Minibinder variants against a phosphoesterase

Target phosphoesterase: MIGIMSDSHDNLPAIREAVKFFNEAKVELVIHAGDMISPFAAKEIKNLNAEFRAVFGNNDGERDGLRHFFKGICYHNDFQELELHGKKIAVIHGTTEDIVTALVKSGNYDIVIRGHTHKLEVKQGKCMMINPGEICGYLSGKKTVVLLDPEDLSYEPIVL

Starting minibinder: QTAAIIRYFWRRFAALQEKYPNDEDGLRRAAEKLLGEVREPSARRALFIVIRKALRDIRRRAQ

In silico complex, binder last:
């Protein structure tokens, strides 16, 4: 089971809600698709029982601060690539939509996880594309995450 | 909130997993009964995901 979130910005209480939810789900991995913004989010993310992976988003201006505070938790990068249960996963914030499209069409990935648009969206296909929406709730009025089982690609969007 | 309803039913399901740790048929029957108590569609789907995973894990251990 994978927990997927994005665009938490500096909403630390919302991150805390997501952490509690993912720990109770007993997910093995949580992926954050960028725009964490605040290095102080590390205090909340540290409470995950799961492994954690993250990418930088377009609003992550404190890159050195994020890497410093997330030492021992994860190493933020512009792009993450991982394999889990025989599925190849790409993670990118998706500031440039054409890059997301290229990754989805490449034939190299089973799953592409992205953020940026704050739009909760799952597109099925040869490559599954997941946007978990926003944790912050500022644009949509809803705080959302996605649960994914990478073995059978079943998923559920969750409103916190 | 939907998340709170989901966590409630996941805790109920975790208790069933403790009762039937290697009994696929027993867990399936108890889990189906629990699933029938869930009225909220998103919570039902979230519970179904964890049930399917649990039954798959028991089956895999039996191989």
């Amino acid at each position: 089971m994978i927990g997927i979130m994005s665009d938490s910005h500096d909403n630390l209480p919302a991150i805390r809600e997501a952490v509690k939810f993912f720990n109770e789900a007993k997910v093995e991995l949580v992926i954050h698709a960028g725009d964490m913004i605040s290095p102080f989010a590390a205090k909340e993310i540290k409470n995950l029982n799961a492994e954690f992976r993250a990418v930088f988003g377009n609003n992550d201006g404190e890159r050195d601060g994020l890497r410093h505070f997330f030492k021992g938790i994860c190493y933020h990068n512009d792009f993450q690539e991982l394999e889990l249960h025989g599925k190849k996963i790409a993670v990118i914030h998706g500031t440039t939509e054409d890059i997301v499209t290229a990754l989805v069409k490449s034939g190299n990935y089973d799953i592409v996880i992205r953020g940026h648009t704050h739009k909760l969206e799952v597109k099925q296909g040869k490559c599954m594309m997941i946007n978990p929406g926003e944790i912050c709730g500022y644009l949509s009025g809803k705080k959302t995450v996605v649960l994914l089982d990478p073995e059978d690609l079943s998923y559920e969007p969750i409103v916190l | 909130q939907t998340a709170a309803i989901i966590r409630y039913f996941w805790r109920r399901f975790a208790a069933l997993q403790e009762k039937y740790p290697n009994d696929e048929d027993g867990l399936r029957r108890a889990a189906e009964k629990l699933l029938g108590e869930v009225r909220e569609p998103s919570a039902r789907r979230a519970l179904f995901i964890v049930i399917r995973k649990a039954l798959r894990d028991i089956r895999r251990r039996a191989q």

All structures and binding verdicts here came from computation, not from experiment.

1. The first candidate was I6A, in helix 1 of the binder, where the isoleucine rested against target F21 and I158. The calculation disfavored it relative to the starting design, which remained the reference. No reliable bound arrangement was predicted. Alanine offers much less hydrophobic surface, so in this particular sequence the larger side chain may have helped to seat the helix.

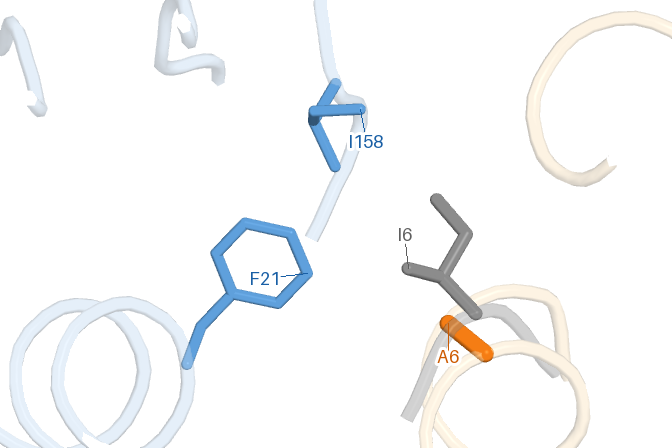
I6A overlaid on the reference pose, with the old side chain in gray, the new one in orange and target F21 and I158 in blue. Only one of the repeated predictions is pictured each time, with dashes for its possible hydrogen bonds; only those that persist from model to model count as bonds in the text.

2. Q1S changed the binder's N-terminal residue, which only grazed target L160. The calculation was indifferent, and the mutation was not kept. Serine brushed L160 just as lightly, suggesting that neither polar side chain contributed much at this edge.

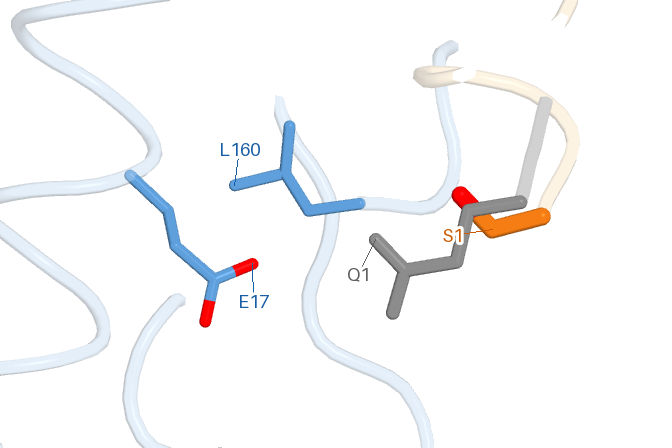
Q1S beside target E17 and L160.

3. R56L replaced a helix 3 arginine that formed salt bridges with target D149, E151 and D152 and also lay against E151. This candidate was disfavored and could not be placed on the target with confidence. Leucine has no charge to offer an acidic loop, so the loss of those salt bridges was the likely cause.

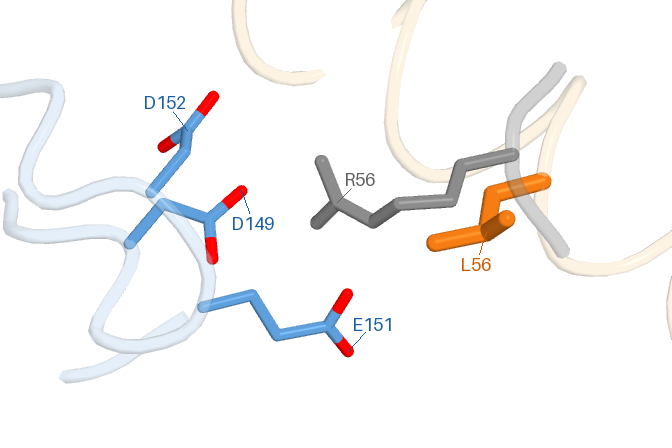
R56L with target D149, E151 and D152.

4. T2F+R60Y altered both ends of the binder: T2 skimmed target V159, while R60 made a salt bridge with target E151. The calculation disfavored the pair, and the binding mode was left uncertain. Removing a positive charge near the acidic loop could have hurt, as could adding a bulky ring at position 2, but the two effects were not separated.

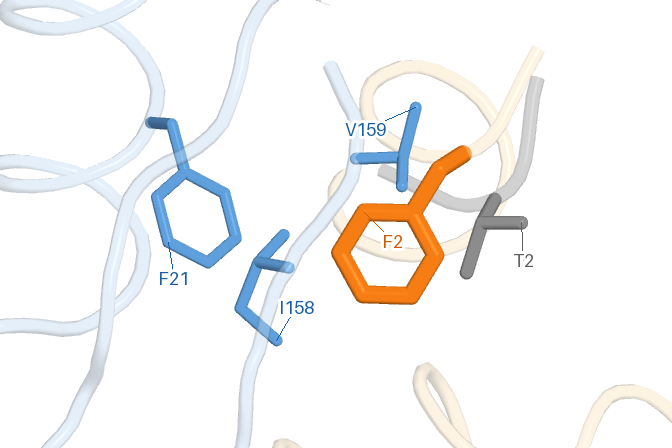
T2F near target F21, I158 and V159.

5. I49V took one methyl group from a helix 3 side chain that nestled against target M1, S154 and Y155. It was disfavored, with no dependable model of the complex. Because valine keeps isoleucine's branching and hydrophobic character, the result hinted that reach mattered here.

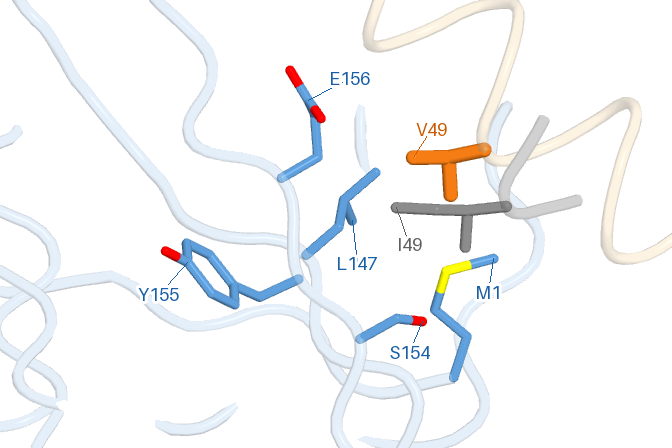
I49V among target M1, L147, S154, Y155 and E156.

6. I49K put a long, charged side chain in place of the same isoleucine, next to target M1, S154 and Y155. The calculation disfavored this candidate too and gave no trustworthy new contacts. Although acidic target residues lay nearby, a flexible lysine probably could not reproduce the compact nonpolar fit of isoleucine.

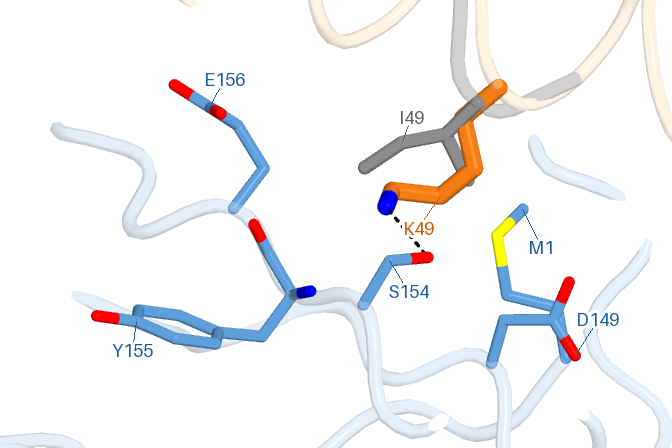
I49K with target M1, D149, S154, Y155 and E156.

7. I6A+W10F shrank two residues one turn apart on helix 1. Binder I6 had contacted target F21 and I158, and W10 had covered target F21, E24, A25 and L147. The combination was disfavored, leaving the starting design as the reference. Its placement was uncertain, as with I6A alone, so it revealed little about the phenylalanine itself.

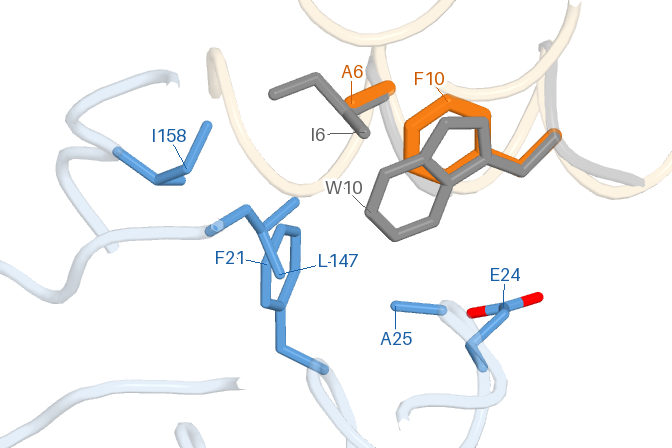
I6A+W10F overlaid on the reference pose, with target F21, E24, A25, L147 and I158.

8. W10F alone exchanged the tryptophan lying on target F21, E24, A25 and L147 for a smaller aromatic residue. It was strongly favored by the calculation and became the reference. Phenylalanine kept the contacts with F21, E24 and A25 but not L147. Elsewhere, binder A46 came to rest against target E156, and binder A3 lost contact with target F21. The smaller ring may have let the two binder helices settle more comfortably on the target.

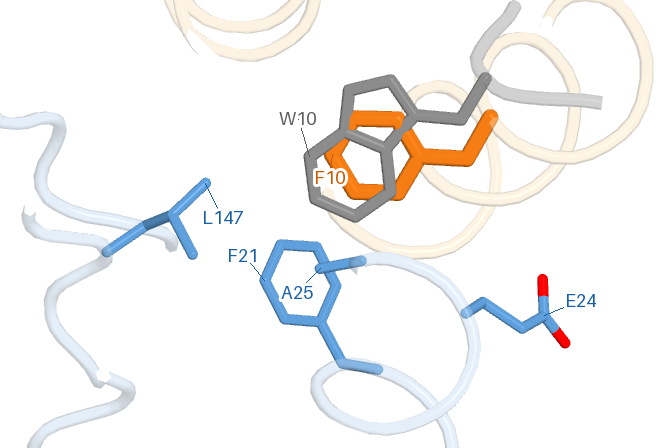
W10F against target F21, E24, A25 and L147.

9. A46M, built on the W10F reference, lengthened the helix 3 alanine that now touched target E156. The calculation strongly disfavored it and found no convincing way to dock the binder. Where a methyl group already reaches the target there is often little spare room, so methionine may have held the surfaces apart.

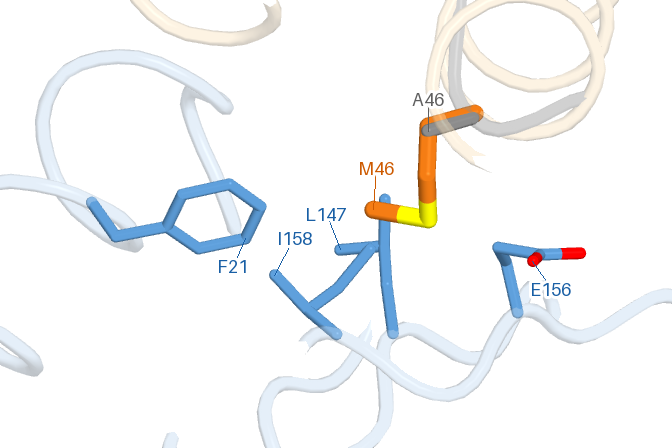
A46M overlaid on the reference pose, near target F21, L147, E156 and I158.

10. Q1S+F48A changed the N-terminus and a helix 3 phenylalanine, neither of which touched the target consistently in the reference. This candidate was strongly favored, and both mutations joined W10F in the new reference. S1 made only glancing contact with target L160 and A48 had no lasting partner on the target, so their contacts did not explain the gain. The earlier neutral result for Q1S pointed toward F48A, perhaps through altered packing within the binder, but F48A was never tested alone.

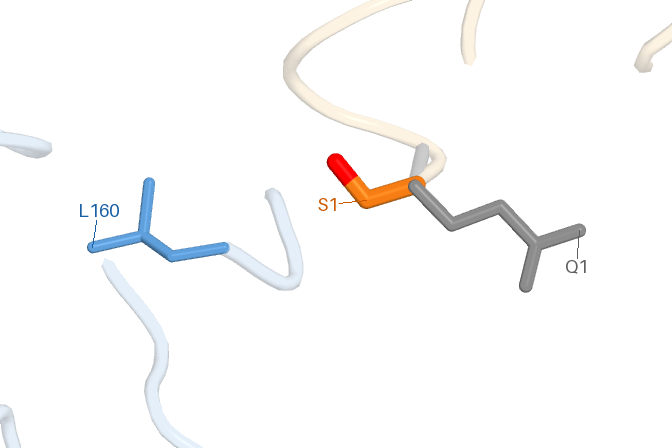
Q1S next to target L160.

11. R11Q+K53R involved binder R11, which lay against target E24 and formed a salt bridge with it, and binder K53, which leaned on target M1. The pair was disfavored by the calculation. Q11 made a hydrogen bond to E24, while R53 retained M1 and added a hydrogen bond to the backbone of target K26. Binder F10 also reached target L147. Losing the charge pair with E24 may have outweighed these additions, although neither mutation was isolated.

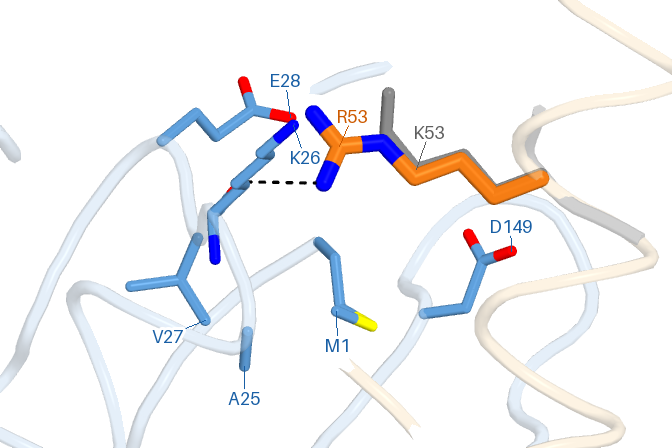
K53R with target M1, A25, K26, V27, E28 and D149.

12. A46Y introduced an aromatic ring where the binder's alanine sat against target E156. It was strongly disfavored. Tyrosine contacted target M1, A25, L147 and E156 and hydrogen-bonded to the A25 backbone, and binder F10 picked up target K26. However, binder A3 lost its backbone hydrogen bond to target V159 and its contact with L160, binder I6 left target I158, and binder D57 approached the like-charged target E151. Together with A46M, this suggested that bulk at position 46 forced the rest of the interface out of register.

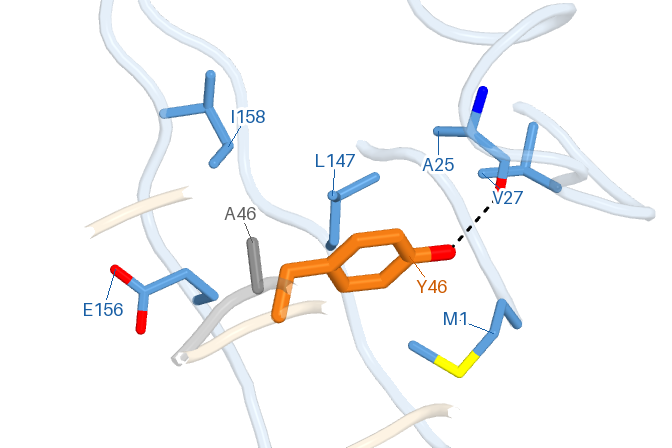
A46Y among target M1, A25, V27, L147, E156 and I158.

13. I49S+R52K changed the isoleucine that met target M1, S154 and Y155, along with the arginine that formed a salt bridge to target D152. The calculation disfavored this candidate by a wide margin, and no reliable complex emerged. Lysine preserves the charge, whereas serine gives up most of the nonpolar surface. Given the other substitutions at position 49, I49S was the likelier cause, though not a proven one.

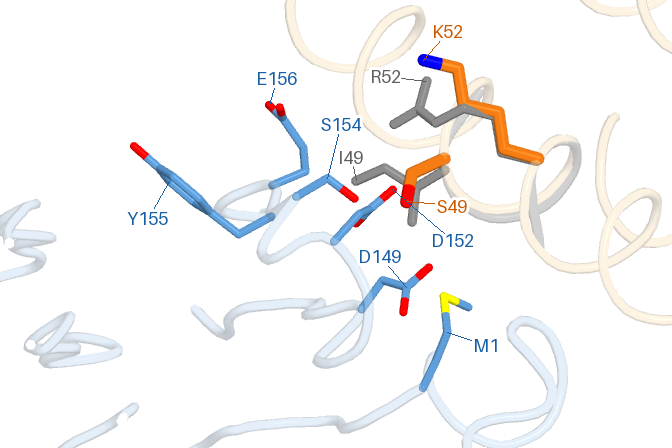
I49S+R52K overlaid on the reference pose, with target M1, D149, D152, S154, Y155 and E156.

14. S1L+S42N replaced two binder serines, the first just within reach of target L160 and the second hydrogen-bonded to target E156. The calculation disfavored the change. L1 had no persistent target contact, and N42 still hydrogen-bonded to E156. These small differences did not clearly account for the result, though an exposed leucine or a poorer fit of asparagine in helix 3 might have contributed.

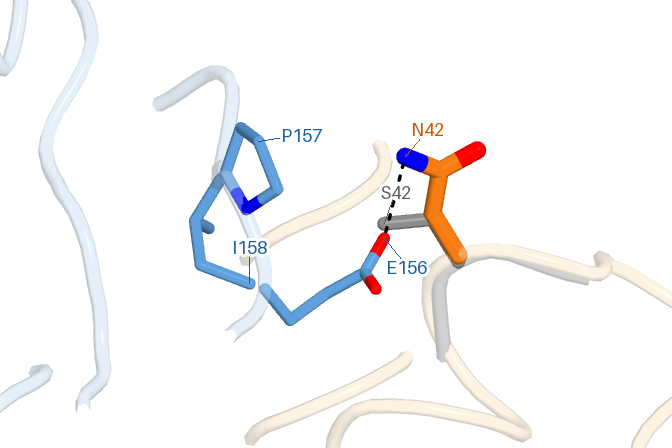
S42N beside target E156, P157 and I158.

15. A3Y+I49V enlarged one residue and trimmed another. Binder A3 had shared a backbone hydrogen bond with target V159 and touched L160, while I49 had contacted target M1, S154 and Y155. The candidate was strongly disfavored. Y3 hydrogen-bonded to target E17 and lay against E17, F21 and L160, but the V159 bond was gone, and V49 retained only M1. Binder F10 gained target L147, while binder R7 stopped packing against target F21 and E24. Both mutations plausibly contributed, with tyrosine displacing helix 1 and valine falling short of the target strand.

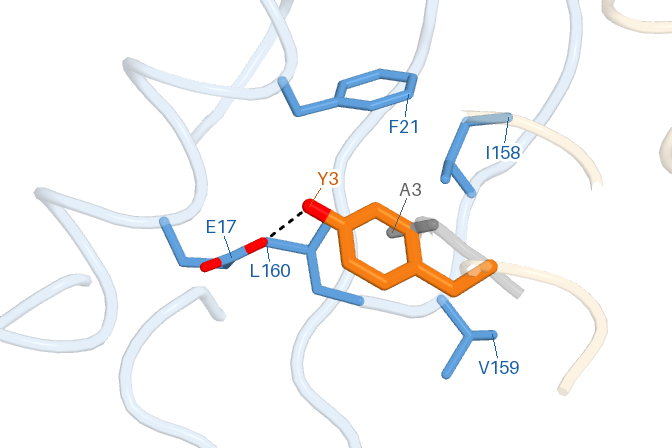
A3Y with target E17, F21, I158, V159 and L160.

16. T2V+R52K swapped the threonine that lightly touched target V159 and the arginine paired with target D152. It was neither favored nor disfavored, so the reference stayed as it was. V2 remained marginal, K52 kept the salt bridge and added a hydrogen bond to target S154, and binder I49 gained contact with target E156. Either positive side chain seemed adequate at position 52, which strengthened the case against I49S in candidate 13.

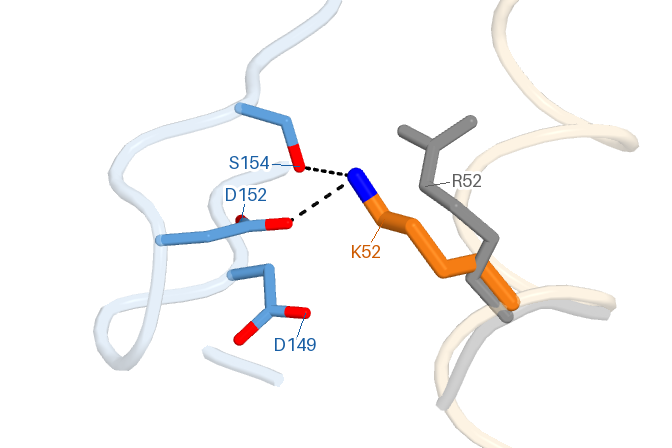
R52K near target D149, D152 and S154.

17. I6A was applied to the reference carrying Q1S+W10F+F48A, in which I6 still lay against target F21 and I158. The calculation favored it, and it became the reference. A6 hardly reached F21, but binder T2 now packed against I158, and binder S42 gained a hydrogen bond to the backbone of target P157. The smaller residue may have allowed a closer approach to that strand. Since I6A had been disfavored in candidates 1 and 7, its benefit apparently depended on the surrounding sequence, and W10F alone had not been enough to support it.

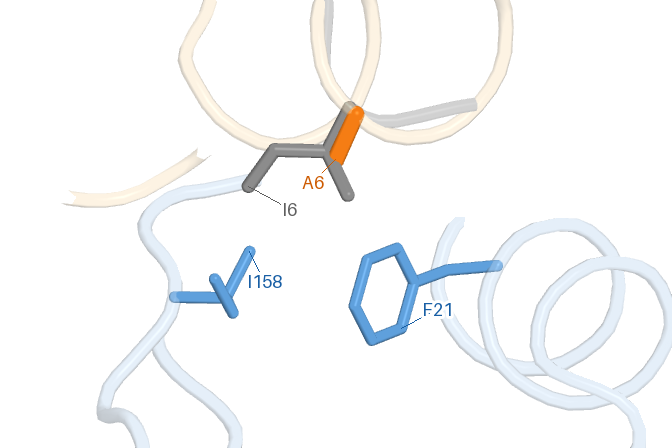
I6A with target F21 and I158.

The best design overall was candidate 17, carrying Q1S+I6A+W10F+F48A. It was strongly favored over the starting design, and its interface was predicted with confidence.

Final sequence: STAAIARYFFRRFAALQEKYPNDEDGLRRAAEKLLGEVREPSARRALAIVIRKALRDIRRRAQ

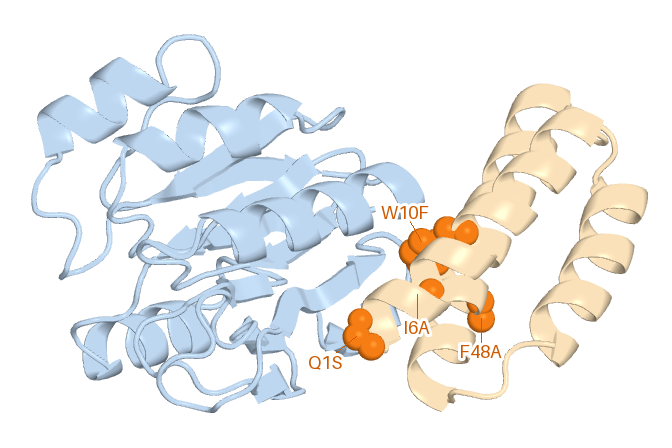
The final complex, with the target in pale blue, the binder in pale orange and the side chains changed from the start as orange spheres.

On binder helix 1, the predictions favored phenylalanine over tryptophan at position 10, against target F21, E24 and A25, with R7 and R11 supplying salt bridges to E24. The best design kept a small residue at position 3, whose backbone bonded to target V159. Alanine at position 6 was preferred only once Q1S+F48A had joined W10F, and position 48 appeared to matter without steadily touching the target.

On helix 3, the predictions favored a small A46 against target E156, which binder S42 and R45 also engaged through a hydrogen bond and a salt bridge. They preferred isoleucine at position 49 against target S154 and Y155, while binder V50 and K53 covered target M1. Positive side chains at positions 52, 56 and 60 matched the target's acidic D149, E151 and D152, with the clearest evidence for R56. The calculations argued against bulk at position 46, a shorter or polar residue at 49 and loss of the charge at 56. Less certainly, because the mutations came in pairs, they also argued against a large ring at position 3 and neutral residues at 11 and 60.